Side-chain edits at the interface of a nanobody and a cis-CaaD-like tautomerase

The target is a tautomerase cis-CaaD-like domain-containing protein from the Terrabacteria group.

Target sequence: MPLYTCITQEGTLSTEQRAFIATEITRIHTTYTGAPASFVRVIFETVAPESIFASGRPAVNAFILGIIRAGRSTEVRAQLQNDLWTMYKNVTGLTDEQLFLAVIEVPASNAMELGAILPEPGHEADWFTSHGLTNQ

Starting nanobody, numbered sequentially along the chain: QVQLVESGGGLVQAGGSLRLSCAASGSDISTYAMGWYRQAPGKQRELVAAISSSGLTYYADSVKGRFTLSRDNAKNTVYLQMNSLKPEDTAVYYCNVLDKKGYWGQGTQVTVSS

Modelled complex:
Amino acid sequence: MPLYTCITQEGTLSTEQRAFIATEITRIHTTYTGAPASFVRVIFETVAPESIFASGRPAVNAFILGIIRAGRSTEVRAQLQNDLWTMYKNVTGLTDEQLFLAVIEVPASNAMELGAILPEPGHEADWFTSHGLTNQ
Amino acid sequence: QVQLVESGGGLVQAGGSLRLSCAASGSDISTYAMGWYRQAPGKQRELVAAISSSGLTYYADSVKGRFTLSRDNAKNTVYLQMNSLKPEDTAVYYCNVLDKKGYWGQGTQVTVSS
């Protein structure tokens, strides 16, 4: 964890755009949070073109929904969101009106990696050691 | 503050080649994703090529197979090799950072004559 879900209409992202976006999400997240890159997962989901509405009308939109461990400051979360927003727009050419981004905090005790309950942010090295795990 | 200077533009015949350079100063760009954009008269600026800090590249469909983006971190510079140029490639070309708000420079003019 984190988990980032990128939702788009079918046919709006190429395979190359998805790979680029996933790499940049991983770098941006680790830069601001210090979390291991091995914890970052990115999922791309597509919906039918007619499945998205904005202001009650059919629309072309994209969504980035991030689930992250709780315990980071409002400032860190703002920096994370701003860089994700800017990166996604620059890669896709979408406008501000066509993008929604939200970050949802989850207590570390409510998530697992590698068969173990996750540590609080910043305690990953001790957690790897105490569980006999290797950070890849 | 990162400053970016584009160079290498010029007039070239269709089918020709140009190599654009984007020299950075004021900060090390090795940790940034970098992009090349272009803006033709009366059109919106568009991203044509991008490179991540790890060297992963993306190309717009209109330039794929003809343009190659590379990074030289020792020189704090990114390059755009443009081959098989077409009149439709005529534009002012700009580089910028992808994951931060950046400032647009003056760019470098590329003109492809038929």

All structures and binding outcomes described here are computed predictions, and none has been measured.

The first design combines I51F and L56I in CDR2 with L98A in CDR3, and its predicted binding is far worse than that of the starting nanobody. Originally, the binder's Ile51 only grazes the target's Phe20, Leu56 rests against Ala19 and Phe20, and Leu98 lies against Phe20 and Asn90, making a backbone hydrogen bond to the latter. The variant cannot be placed reliably on the target. Shortening Leu98 plausibly removes useful hydrophobic surface, but any of the edits could be responsible.

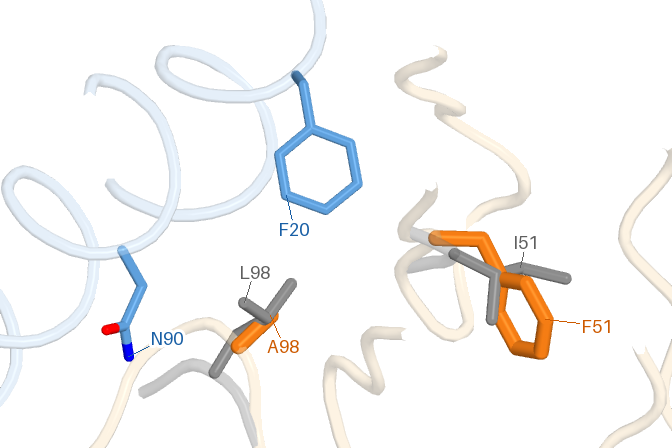
L98A and I51F near the target's Phe20 and Asn90, with the variant laid onto the earlier pose, old side chains in gray, new ones in orange and target residues in blue. Here and below, any dashes link polar atoms that lie close in one sampled model; some don't hold up in repeat predictions, and the text doesn't count them.

For S54G in CDR2 with K100R in CDR3, the predicted outlook is positive, and this design becomes the running best. Ser54 has only a marginal contact with the target's Thr23, and glycine has no steady contact at all. Lys100 makes a hydrogen bond to the target's Tyr32 and a salt bridge with Asp83, whereas arginine gives up both and sits near the like-charged Arg27. Elsewhere, the binder's Ser52 gains contact with Glu24, its Thr31 loses a backbone hydrogen bond to Arg27, and its Asp99 leaves Ile28. These mostly unfavorable changes do not explain the gain. Glycine may ease the conformation of CDR2, although it is not tested alone.

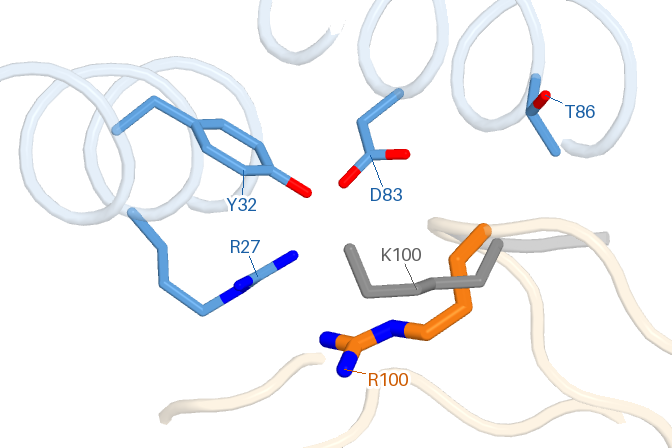
K100R with the target's Arg27, Tyr32, Asp83 and Thr86.

With Y58L in place in CDR2, the binder is predicted to roughly match the running best, and the edit is set aside. Tyr58 lies along the target's Glu16 and Gln17 and forms a hydrogen bond to Gln17. Leucine cannot make that bond, but it keeps both neighbors and also reaches the hydrophobic Phe20 and Val91. The binder's Ser52 and Ser53 lose their contacts with Glu24, while its Asp99 regains Ile28 and approaches the like-charged Asp83. The added nonpolar packing may about offset the polar losses.

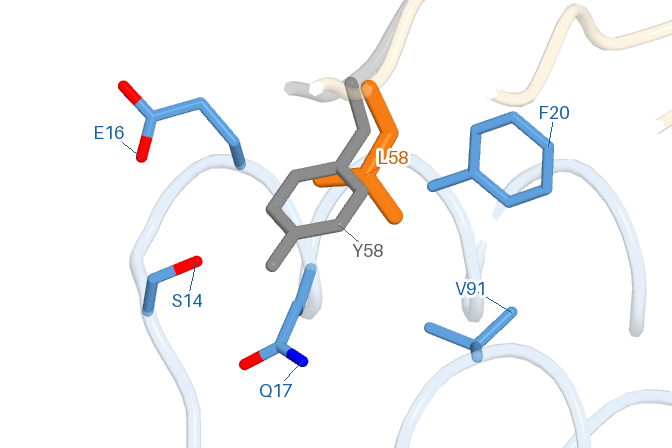
Y58L with the target's Ser14, Glu16, Gln17, Phe20 and Val91.

The CDR2 edit A50N seems to diminish predicted affinity sharply and is discarded. The methyl group of Ala50 sits against the target's Phe20, and with asparagine there the prediction yields no dependable complex. A larger, polar amide probably fits poorly against the aromatic ring, where it would be shielded from water with little chance to form hydrogen bonds.

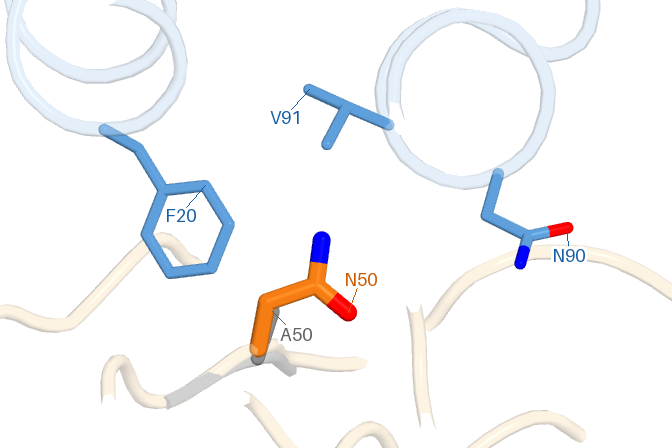
A50N with the target's Phe20, Asn90 and Val91.

With S52A and Y58L in CDR2 and D99S in CDR3, the binder is expected to hold the target more tightly, and all three edits pass into the running best. Ser52 touches the target's Phe20, Thr23 and Glu24, whereas alanine touches Phe20 alone. Leu58 again exchanges the hydrogen bond to Gln17 for contact with Phe20. Asp99 forms a salt bridge with Arg27 and touches Met87, but it also lies near the negative Glu24. Serine keeps a hydrogen bond to Arg27 and rests against Asp83 without bringing a charge to either acid.

Around these edits, the binder's Ala33 and Leu56 gain contact with Phe20, and its framework Tyr37 meets Asn90. Its Ser53 loses hydrogen bonding to Glu24, and its Arg100 is no longer close to Arg27. Less repulsion and a more nonpolar surround for Phe20 could both contribute. Since Y58L alone is about neutral, the gain probably involves S52A or D99S, which this design does not separate.

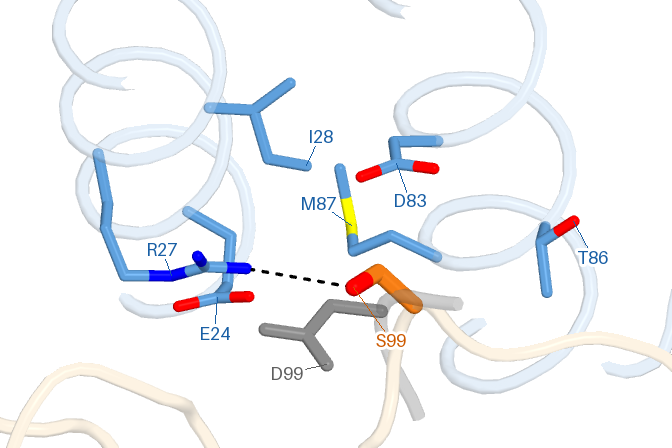
D99S with the target's Glu24, Arg27, Ile28, Asp83, Thr86 and Met87.

If I51L and L58P are made in CDR2, binding is predicted to be much poorer, so neither is kept. Ile51 is at the margin of the target's Phe20, while Leu58 covers Glu16, Gln17 and Phe20. No trustworthy pose emerges for the variant. Proline has less reach and lacks a backbone amide hydrogen, so it may disturb both the packing and the local strand, though the change at position 51 could also matter.

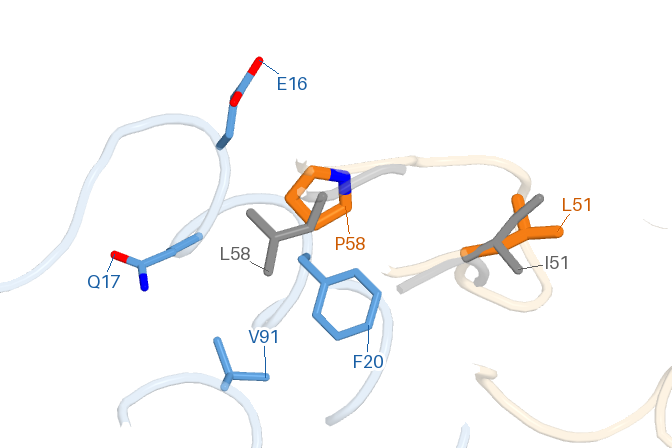
L58P and I51L with the target's Glu16, Gln17, Phe20 and Val91.

Relative to the running best, T31Y in CDR1 with L56Y and L58T in CDR2 gives far worse computed binding and is dropped. The binder's Thr31 only brushes the target's Arg27, whereas tyrosine lies against it and forms a hydrogen bond to the target's own Thr31. The binder's Ala52 also gains Thr23, and its Lys101 gains Thr86. However, Tyr56 keeps Ala19 but loses Phe20, Thr58 keeps Phe20 but loses Glu16 and Gln17, and Ala33 comes away from Phe20. New contacts at the edge apparently fail to compensate for thinner packing on and beside that ring.

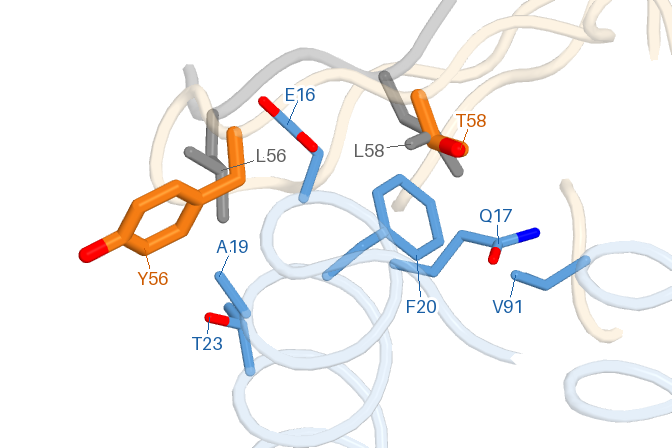
L58T and L56Y with the target's Glu16, Gln17, Ala19, Phe20, Thr23 and Val91.

For L58V alone, the predicted outlook is negative, and leucine stays. Valine touches the same target residues, Glu16, Gln17 and Phe20, so the identity of the contacts does not explain the loss. Being shorter and branched nearer the backbone, it may fill the space less well than either leucine or tyrosine.

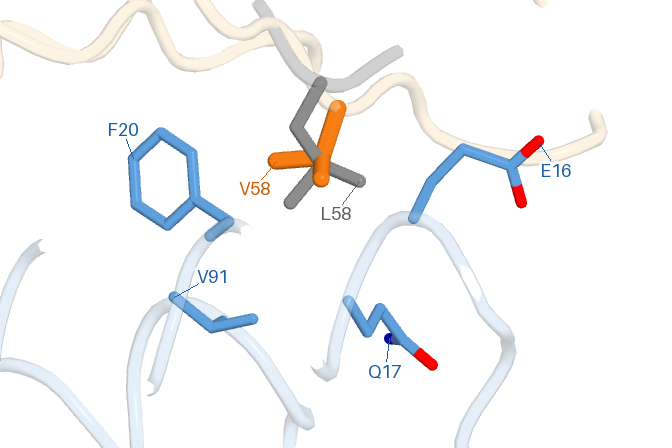
L58V with the target's Glu16, Gln17, Phe20 and Val91.

With T31I and A33L in CDR1 and S99K in CDR3, the binder is predicted to fall far short of the running best, which is unchanged. Beforehand, the binder's Thr31 skims the target's Arg27, Ala33 fits against Phe20 and Glu24, and Ser99 bonds to Arg27 while touching Asp83. Afterwards the binding position is too uncertain to read contacts from. Leucine may crowd Phe20, and lysine may be repelled by Arg27, but the effects cannot be told apart.

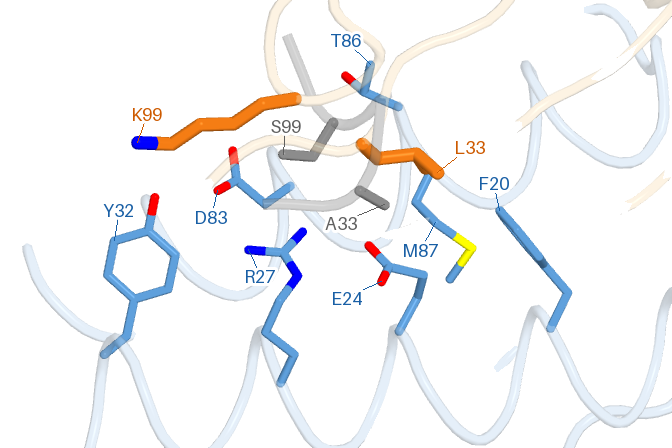
S99K and A33L with the target's Phe20, Glu24, Arg27, Tyr32, Asp83, Thr86 and Met87.

Together, A52G, L58R and L98F seem to reduce predicted affinity greatly, and none is retained. All three original side chains touch the target's Phe20, and the variant finds no well-defined pose. Glycine removes a methyl group, arginine brings a charge to a largely nonpolar contact, and phenylalanine adds bulk. Any of these could disrupt the fit around the ring.

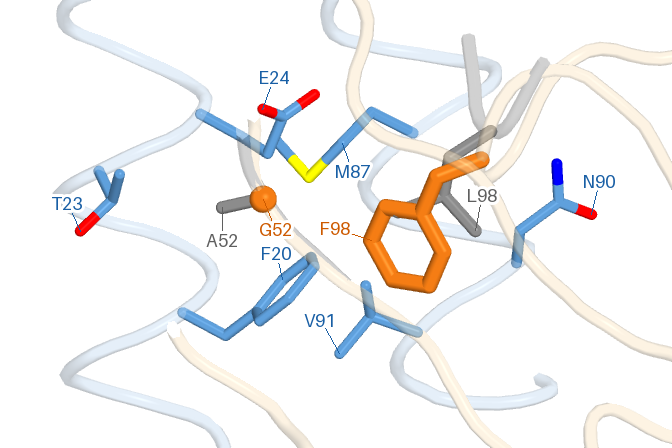
L98F and A52G, with the variant laid onto the earlier pose, beside the target's Phe20, Thr23, Glu24, Met87, Asn90 and Val91.

Carrying A33Y, L58Y and R100Y, the binder is expected to hold the target far more loosely, and the running best stands. Ala33 and Leu58 both border the target's Phe20, while Arg100 makes only glancing contact with Thr86. The variant has no reliable placement. Tyrosine at position 58 is tolerated in earlier designs, so suspicion falls on the other edits, particularly the large ring replacing Ala33, without either being isolated.

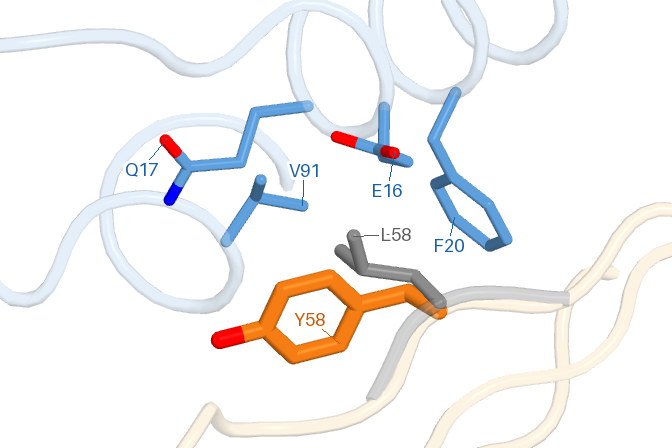
L58Y, with the variant laid onto the earlier pose, beside the target's Glu16, Gln17, Phe20 and Val91.

If I51V, A52S and L98F are made, predicted binding is much poorer, and the design is passed over. Val51 remains peripheral to the target's Phe20, and Ser52 keeps Phe20 while adding Thr23. Phe98 preserves the contacts of leucine, including the backbone hydrogen bond to Asn90, and extends to Met87 and Val91. Yet the binder's Ala33 loses Phe20 and its Tyr37 loses Asn90. The larger ring may prop the surfaces apart, although the other edits could share in the loss. Touching more of the target need not mean a better fit.

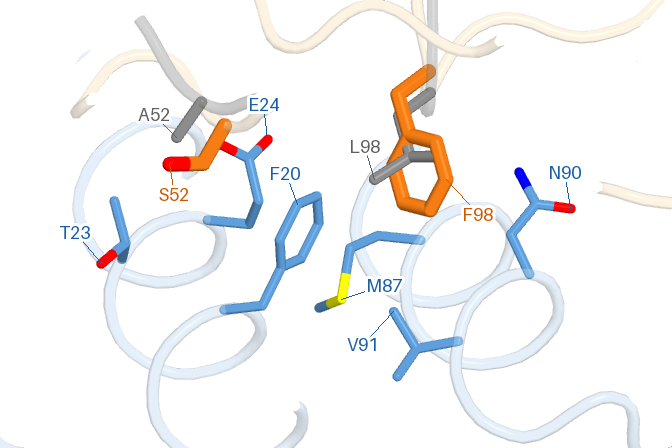
L98F and A52S with the target's Phe20, Thr23, Glu24, Met87, Asn90 and Val91.

Compared with the running best, R100K gives better computed binding and is carried forward. Where arginine scarcely reaches the target's Thr86, the restored lysine lies against Asp83, forms a salt bridge with it and donates a hydrogen bond to Tyr32. The binder's Thr31 also recovers its backbone hydrogen bond to Arg27. Both side chains are positive, so the advantage probably lies in how the compact amine fits this site. The result also suggests that the earlier gain with K100R owes more to its companion, S54G, although the surrounding sequence has since changed.

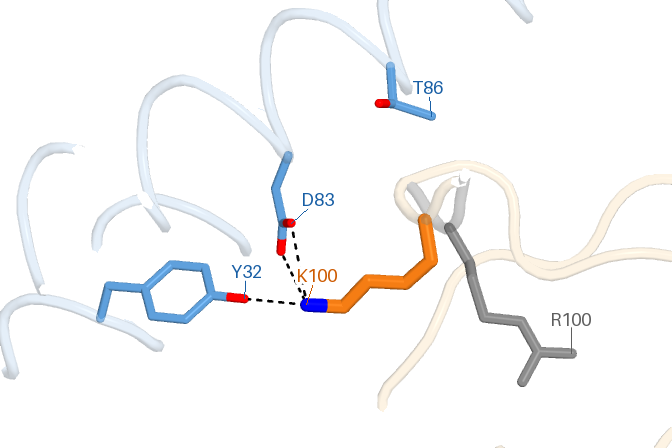
R100K with the target's Tyr32, Asp83 and Thr86.

For I51W, the predicted outlook is strongly negative, and isoleucine is kept. Both residues have only slight contact with the target's Phe20, so the interface offers no explanation. This position usually points into the nanobody's own fold, where a different shape could shift the neighboring CDR2 residues. That would be consistent with the poor results of the designs carrying phenylalanine, leucine or valine here, although those contain other edits.

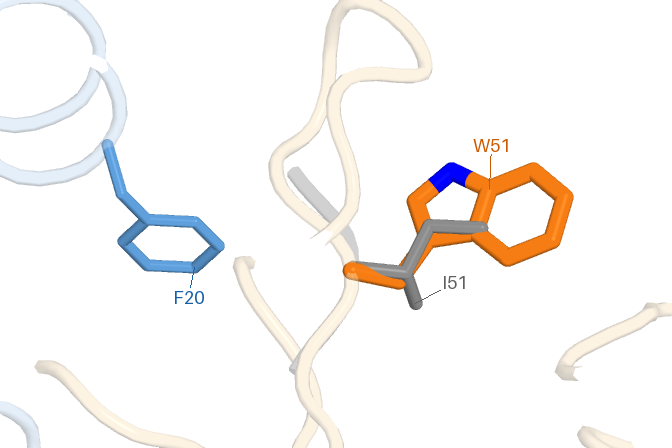
I51W with the target's Phe20.

With A52L in place, the binder is predicted to perform far below the running best, and the edit is rejected. Ala52 sits directly against the target's Phe20, and the leucine variant cannot be positioned with confidence. Since both alanine and serine are accommodated here, the likely problem is size.

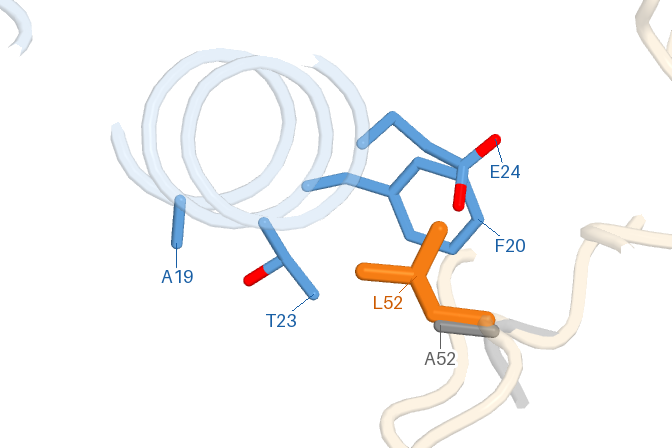
A52L, with the variant laid onto the earlier pose, beside the target's Ala19, Phe20, Thr23 and Glu24.

The best design overall is the one obtained with R100K, which differs from the start by S52A, S54G, Y58L and D99S. It has a confidently modelled interface, and its predicted binding is far better than that of the starting nanobody.

Its sequence is: QVQLVESGGGLVQAGGSLRLSCAASGSDISTYAMGWYRQAPGKQRELVAAIASGGLTLYADSVKGRFTLSRDNAKNTVYLQMNSLKPEDTAVYYCNVLSKKGYWGQGTQVTVSS

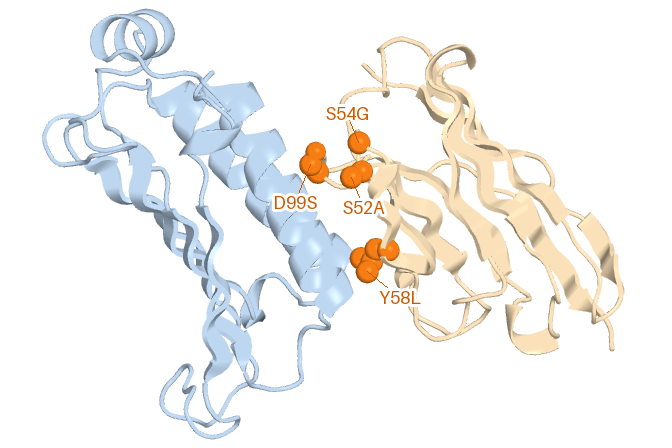
The whole final complex, with the target in pale blue, the binder in pale orange and the side chains that differ from the start as orange spheres.

The predictions favor a binder that closely surrounds the target's helical residue Phe20 with nonpolar side chains of the appropriate size. Small residues suit binder positions 33, 50 and 52, all alanine in the best design, and leucines at 56, 58 and 98 complete the enclosure. Position 58 also covers the target's Glu16 and Gln17, where tyrosine does about as well as leucine and valine does less well. The backbone of the binder's Leu98 and its framework Tyr37 form hydrogen bonds to the target's Asn90.

On the polar side of the site, the predictions favor lysine at binder position 100, paired with the target's Asp83 and Tyr32, while the binder's Ser99 and the backbone of its Thr31 engage Arg27. Neutral serine at 99 and glycine at 54 both belong to improved designs, though neither is tested alone. The predictions argue against a larger polar residue at 50, bulk at 52 and replacement of Ile51. With less certainty, because the edits come in combinations, they also disfavor enlarging Ala33, replacing Leu56 or Leu98, and placing a positive charge at 99 beside the target's Arg27.